The target is a transporter from Campylobacterota, or possibly one domain of it. Its binding site is a patch of strands and adjoining loops, and the binder is a 114-residue nanobody.

Target sequence: MKISARNQIKATVASMTTGMVNERLALLTSKGAKLSSVITSESAKEMSLKEGDTVTALFKATHVMLSTAHIDGISARNQLEGTIENVVKGMVSTEITLVTEGGEQIVSIITNEAAEELGLESGQKAVAIIKSSDIMVAK

Starting nanobody: QVQLVETGGGLVQPGGSLRLSCTASGFTFSKYGMTWYRQAPGKQRELVAVIAADGDYTNYTDSVRGRFTISRDNTKNMVYLQMNSLKPEDTAVYYCNVAGTDSWGQGTQVTVSS

The two are predicted to dock like this:
């Protein structure tokens, strides 16, 4: 698959909730985590998407926010706890690889300033925060 | 090599109960989500239930909600499907599967006949 999204996670479509213009998906990843995704009803129809399908959840590293702890009262539906495995500082941005408790690797790209302010280092705990609307699915 | 073995199927009257078991080996079971599917004669395989690796998320297809319960025992590498209030429409071969993969068991037959 040729796509620029750095995060590609195999999952089963565990549920679909049909709205007028959107489908809300619960995805059970192969490493046993739940991801929430929202796609258009048109896309779901074009893909013939149904519960039980195996899909790939796709999201860009720049759409993954990081925090040092779970955040109450935020609209992002996905907060995945894990441990920082790798930190690669570039010229203006820092690439961080987080490994969730179940073993999923998630790549985030944030500004150098944010990474320094949060004190993000290998071995520390962090939470990946991803909006459900930023998670695409491919079949 | 991933191996999944389903047991517990059989013939039961409508309204009866069965408990299906799936024994898993060849992978770190406690780190993977598990699913149950079923396939009736002449039909496509359909999702029945899912369970997250630590058991803190479960979900069911509408036709079994409230009647079936998925559970897991990570110390025994087992996933279970408790099926209560069985109906003839539940007649199918039941398969366990590692979520998001093409790893399947051989299936166990459940027959609900009046």
């Amino acid at each position: 698959m040729k796509i620029s999204a750095r995060n590609q996670i195999k999952a089963t479509v565990a549920s679909m909730t049909t709205g007028m213009v959107n489908e809300r998906l619960a995805l059970l990843t192969s490493k046993g985590a739940k991801l929430s995704s929202v796609i258009t009803s048109e896309s779901a129809k074009e893909m013939s998407l149904k519960e039980g399908d195996t899909v790939t959840a796709l999201f860009k590293a720049t759409h993954v926010m990081l925090s040092t702890a779970h955040i109450d009262g935020i609209s992002a539906r996905n907060q995945l706890e894990g441990t920082i495995e790798n930190v690669v500082k570039g010229m203006v941005s820092t690439e961080i690889t987080l490994v969730t408790e179940g073993g999923e690797q998630i790549v985030s790209i944030i500004t150098n300033e944010a990474a320094e302010e949060l004190g993000l280092e290998s071995g520390q705990k962090a939470v990946a925060i991803i909006k459900s609307s930023d998670i695409m699915v491919a079949k | 090599q991933v191996q999944l073995v389903e047991t517990g199927g059989g013939l039961v009257q409508p309204g009866g109960s069965l408990r299906l078991s799936c024994t898993a080996s060849g992978f770190t079971f406690s780190k993977y989500g598990m699913t149950w599917y079923r396939q009736a004669p002449g039909k496509q395989r359909e999702l029945v239930a899912v369970i997250a690796a630590d058991g803190d998320y479960t979900n069911y297809t509408d036709s079994v909600r409230g009647r079936f319960t998925i559970s897991r025992d990570n110390t025994k590498n087992m996933v279970y499907l408790q099926m209560n209030s069985l109906k003839p429409e539940d007649t199918a071969v039941y398969y366990c599967n590692v979520a998001g993969t093409d790893s399947w068991g051989q299936g166990t037959q459940v027959t609900v006949s009046s």

Numbering runs sequentially along each chain, without an antibody scheme. Every structure and effect here comes from comparing computed models, not from measurement. Each candidate modifies the best design so far, the incumbent.

In CDR3, the binder's Gly100 hydrogen-bonds through its backbone to target Thr12. How does G100Y fare against the starting design?

Prediction: It fares worse. No reliable pose emerges, so contacts cannot explain the result, though a ring may not fit here.

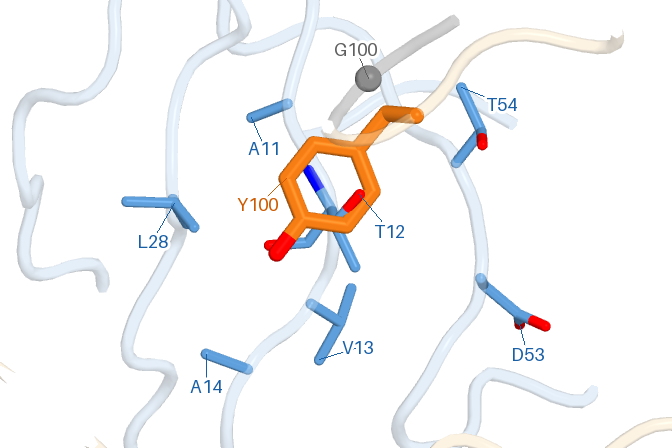
G100Y on the earlier pose near target Thr12, with the old side chain gray, the new one orange and target residues blue. Dashes in these pictures mark polar contacts in a single prediction; only those that persist from model to model count as bonds in the text.

The binder's Ala52, in CDR2, grazes target Leu28 and Gly32. Were the binder to carry A52G, how would it fare?

Prediction: Likely better, and this becomes the incumbent. Glycine keeps the same faint contacts, which leave the gain unexplained.

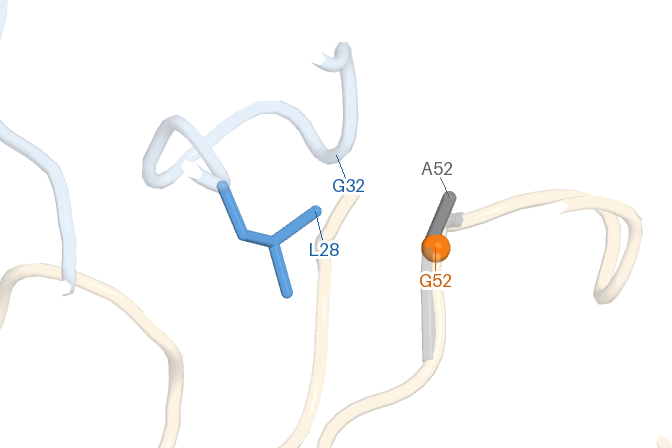
A52G beside target Leu28 and Gly32.

Also in CDR2, Asp56 has no lasting target contact, while Tyr57 rests against target Ala14 and Lys34. Does D56S with Y57F help or hurt?

Prediction: It helps, and both substitutions are kept. Ser56 remains unengaged, while Phe57 adds target Leu28 to the ring's contacts. Broader hydrophobic packing may contribute, but neither substitution is tested alone.

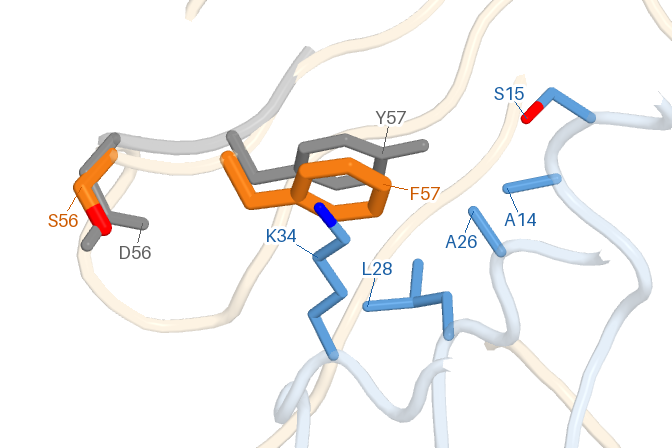
D56S and Y57F with target Ala14, Leu28 and Lys34.

In CDR1, Tyr32 lies against target Ser30 and Lys31 and hydrogen-bonds to the latter. Is Y32L expected to increase affinity?

Prediction: Yes, an increase is expected, and Leu32 is carried forward. It only brushes target Ser30, Lys31 and Gly32, while the binder's own Lys31 now meets target Gly102. A smaller side chain may let the loop settle more comfortably.

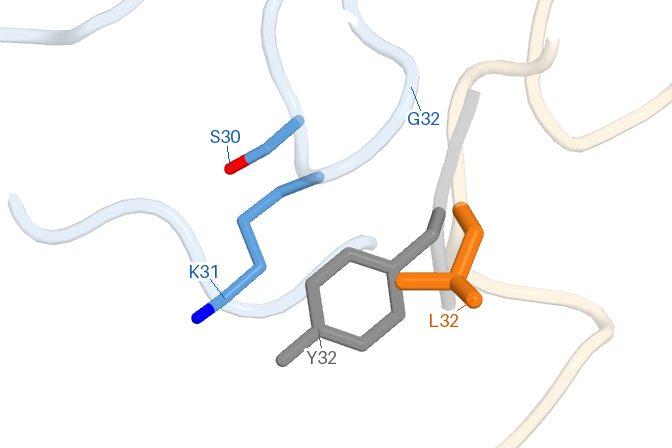
Y32L beside target Ser30, Lys31 and Gly32.

The binder's neighbouring Gly33 forms a hydrogen bond with target Ser30, backbone to backbone. Does G33A enhance predicted binding?

Prediction: No, it greatly reduces modelled binding. Ala33 contacts target Leu28 and binder Leu32 contacts target Lys31, but the Ser30 bond disappears, as do binder Ala53's bond and packing with target Gly32. Even one methyl group apparently pushes the backbones apart.

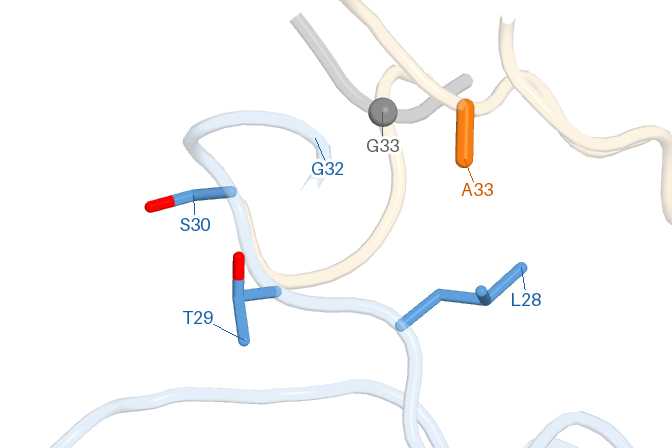
G33A with target Leu28, Ser30 and Gly32.

The binder's Leu32 skims target Ser30 through Gly32, and Ala99 in CDR3 sits against target Leu28. What affinity change is expected for L32I with A99I?

Prediction: A large decrease is expected, with no dependable pose. Branched isoleucine might crowd either position, and the two effects cannot be separated.

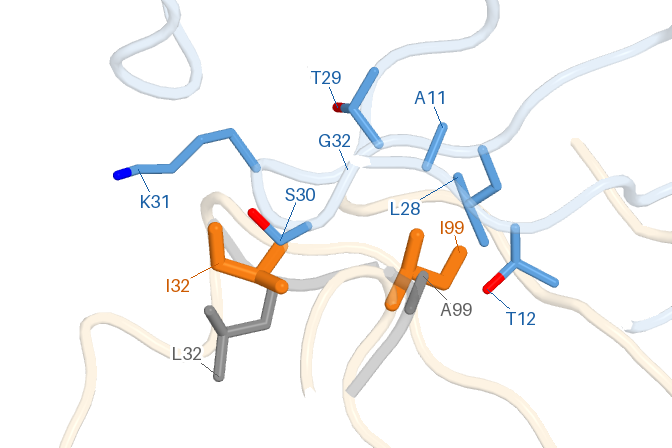
L32I and A99I on the earlier pose, near target Leu28, Ser30 and Lys31.

In CDR2, Val50 nestles against target Ala14 and Leu28. How does V50I compare with the incumbent?

Prediction: It fares far worse. Ile50 also reaches target Thr12, but binder Gly33 and Ala53 lose their backbone bonds, and Ala53 its packing. The extra carbon probably wedges the surfaces apart, so a new contact need not be a benefit.

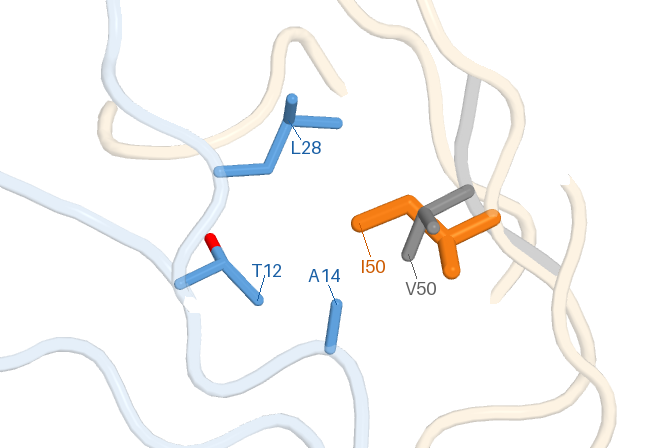
V50I with target Thr12, Ala14 and Leu28.

The binder's Leu32 has only glancing contact with target Ser30, Lys31 and Gly32. How would a candidate carrying L32F fare?

Prediction: Likely worse than the incumbent. Phe32 presses against target Ser30 and Lys31, as tyrosine does in the starting design. Both aromatics trail leucine, suggesting that a rigid ring suits this spot less well.

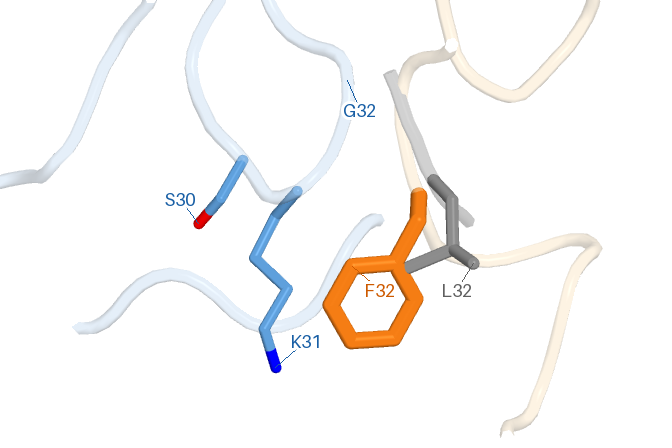
L32F beside target Ser30, Lys31 and Gly32.

The binder's Gly33 and Ala53 bond to the backbones of target Ser30 and Gly32, respectively. Does G33W with A53L help or hurt?

Prediction: It hurts badly. Trp33 contacts target Leu28, Gly32 and Lys34 and bonds to the target backbone at Gly32 and Ala33. However, both original bonds vanish, and Leu53 scarcely reaches target Gly32. Binder Phe57 also loses target Ala14 and Leu28, and binder Lys31 loses target Gly102. The combined bulk seems to disrupt a close fit.

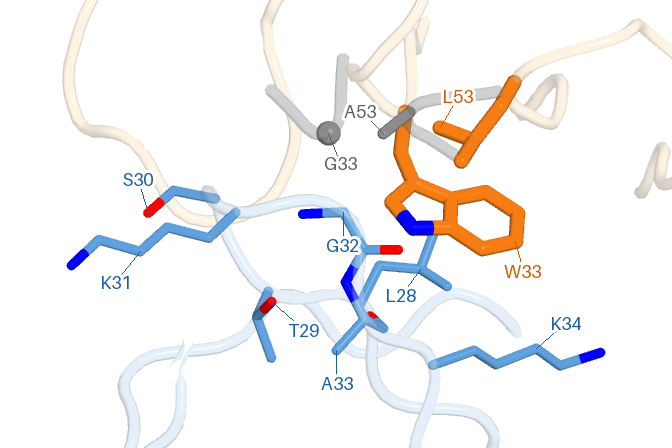
G33W and A53L with target Leu28 through Lys34.

In CDR2, Phe57 covers target Ala14, Leu28 and Lys34, while Asn59 hydrogen-bonds to the backbone of target Ala14. Is F57Y with N59D expected to increase affinity?

Prediction: Yes, an increase is expected, and both join the incumbent. Tyr57 keeps the ring's contacts and Asp59 bonds to target Ser15 instead, though binder Lys31 leaves target Gly102. A carboxylate is a good partner for serine, but neither substitution can take sole credit.

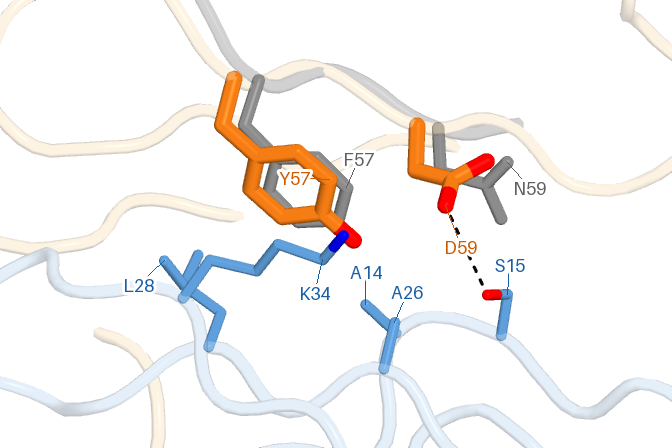
F57Y and N59D with target Ala14, Ser15, Leu28 and Lys34.

The binder's restored Tyr57 spans target Ala14, Leu28 and Lys34. Does Y57A enhance predicted binding?

Prediction: No, modelled binding falls sharply, and the pose is uncertain. A methyl group presumably cannot cover the nonpolar surface that the ring does.

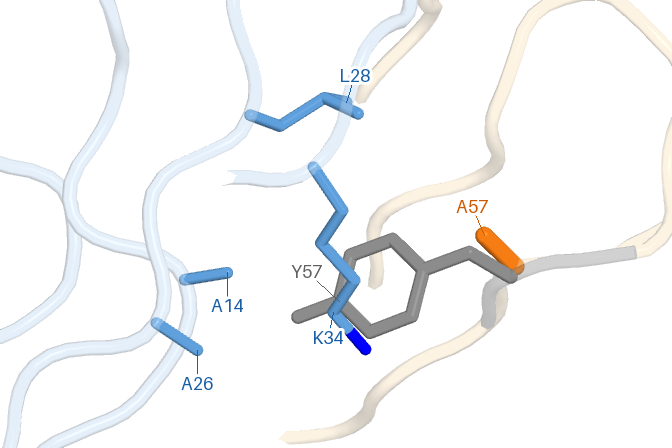
Y57A with target Ala14, Leu28 and Lys34.

In CDR2, Ile51 grazes target Leu28, which is also among binder Tyr57's partners. What affinity change is expected for I51L with Y57A?

Prediction: A large decrease is expected. Leu51 stays marginal and Ala57 retains only target Lys34, although binder Asp102 gains a hydrogen bond to target Thr54. Since Y57A alone is so costly, the missing ring is the likely cause.

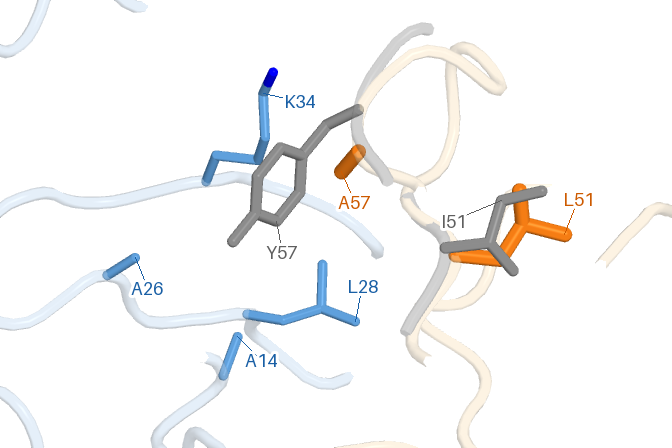
I51L and Y57A with target Ala14, Leu28 and Lys34.

The binder's Val50 touches target Ala14 and Leu28. How does V50Y fare against the incumbent?

Prediction: It fares far worse, and no trustworthy pose remains to inspect. Together with the isoleucine result, this suggests little room beyond valine.

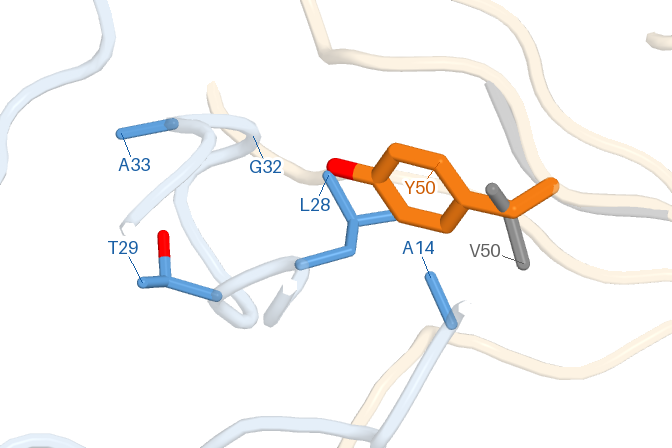
V50Y on the earlier pose, near target Ala14 and Leu28.

The binder's Tyr57 lies against target Lys34 as well as Ala14 and Leu28. Were the binder to carry Y57E, how would it fare?

Prediction: Likely much worse, with no settled pose. Glutamate could in principle pair with lysine, but its charge probably suits the neighbouring nonpolar surface poorly.

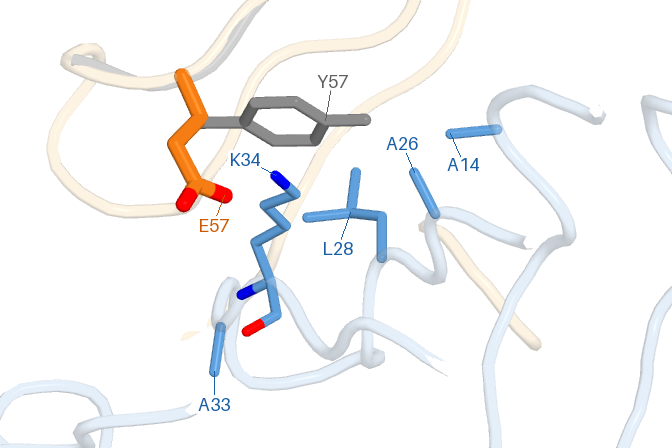
Y57E on the earlier pose, near target Ala14, Leu28 and Lys34.

The binder's Leu32 brushes target Ser30 through Gly32, while its Tyr57 covers target Ala14, Leu28 and Lys34. Does L32V with Y57N help or hurt?

Prediction: It hurts greatly. Val32 keeps the faint contacts. Asn57 holds on to target Lys34 and bonds to the backbone of target Gly32, but binder Ala53 loses its bond and packing there. Ring loss is a plausible cause, although valine's share is unknown.

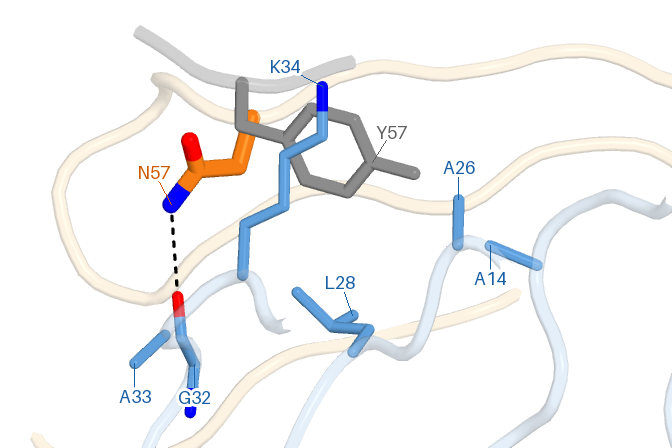
Y57N with target Ala14, Leu28, Gly32 and Lys34.

In CDR3, Ala99 rests on target Leu28. Is A99L expected to increase affinity?

Prediction: No, a large decrease is expected. The binder cannot be placed reliably, perhaps because leucine overfills a space suited to alanine.

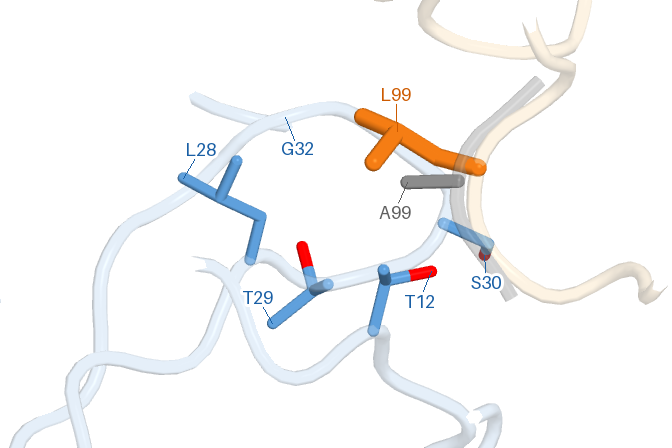
A99L with target Thr12, Leu28 and Ser30.

The binder's Gly100 still bonds through its backbone to target Thr12. Does G100Y enhance predicted binding in the present incumbent?

Prediction: No, it strongly reduces modelled binding, again without a dependable pose. The substitutions adopted elsewhere apparently make no room for tyrosine.

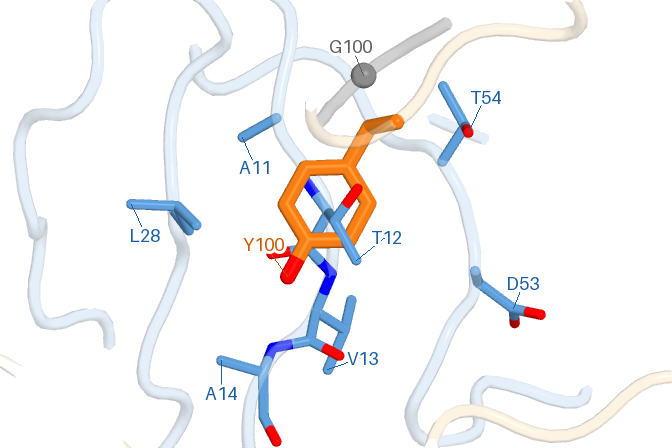
G100Y on the earlier pose, near target Thr12, Ala14 and Thr54.

G100R puts a long, positive side chain on that same binder position beside target Thr12. What affinity change is expected?

Prediction: A large decrease is expected, and the pose is unresolved. Since arginine and tyrosine both lose, this position may need glycine's small size or backbone freedom.

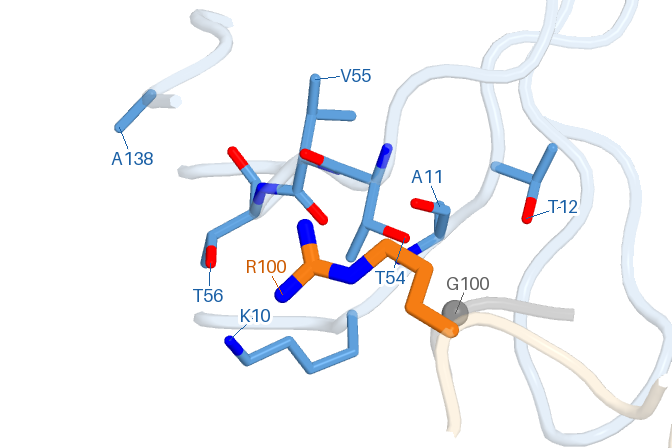
G100R on the earlier pose, near target Lys10, Thr12 and Thr54.

The best design overall carries Y32L, A52G, D56S and N59D, with position 57 back at tyrosine. It is predicted to be far better than the start, and its interface is modelled with confidence.

Final nanobody: QVQLVETGGGLVQPGGSLRLSCTASGFTFSKLGMTWYRQAPGKQRELVAVIGADGSYTDYTDSVRGRFTISRDNTKNMVYLQMNSLKPEDTAVYYCNVAGTDSWGQGTQVTVSS

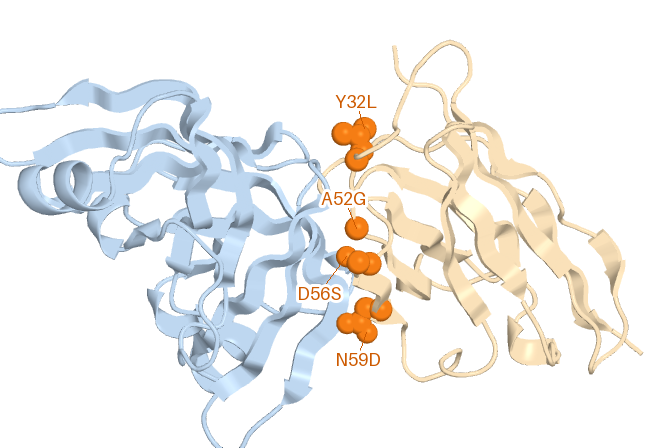
The final complex, with the target pale blue, the binder pale orange and side chains that differ from the start as orange spheres.

Against this target, the predictions favor a binder whose backbone can come close. Small residues carry these hydrogen bonds: binder Gly33 to target Ser30, binder Ala53 to target Gly32, and binder Gly100 to target Thr12. Compact, nonpolar Val50 and Ala99 on the binder meet target Leu28, while an aromatic ring at binder position 57 covers target Ala14, Leu28 and Lys34. Framework Tyr37 and Leu47, never varied, add contacts around target Gly52.

The predictions also favor leucine over an aromatic at binder position 32 and glycine at 52. Binder Ser56 and Asp59, the latter bonded to target Ser15, are supported only as parts of paired substitutions. The changes to avoid are added bulk at binder positions 33, 50, 99 and 100, and loss of the ring at 57.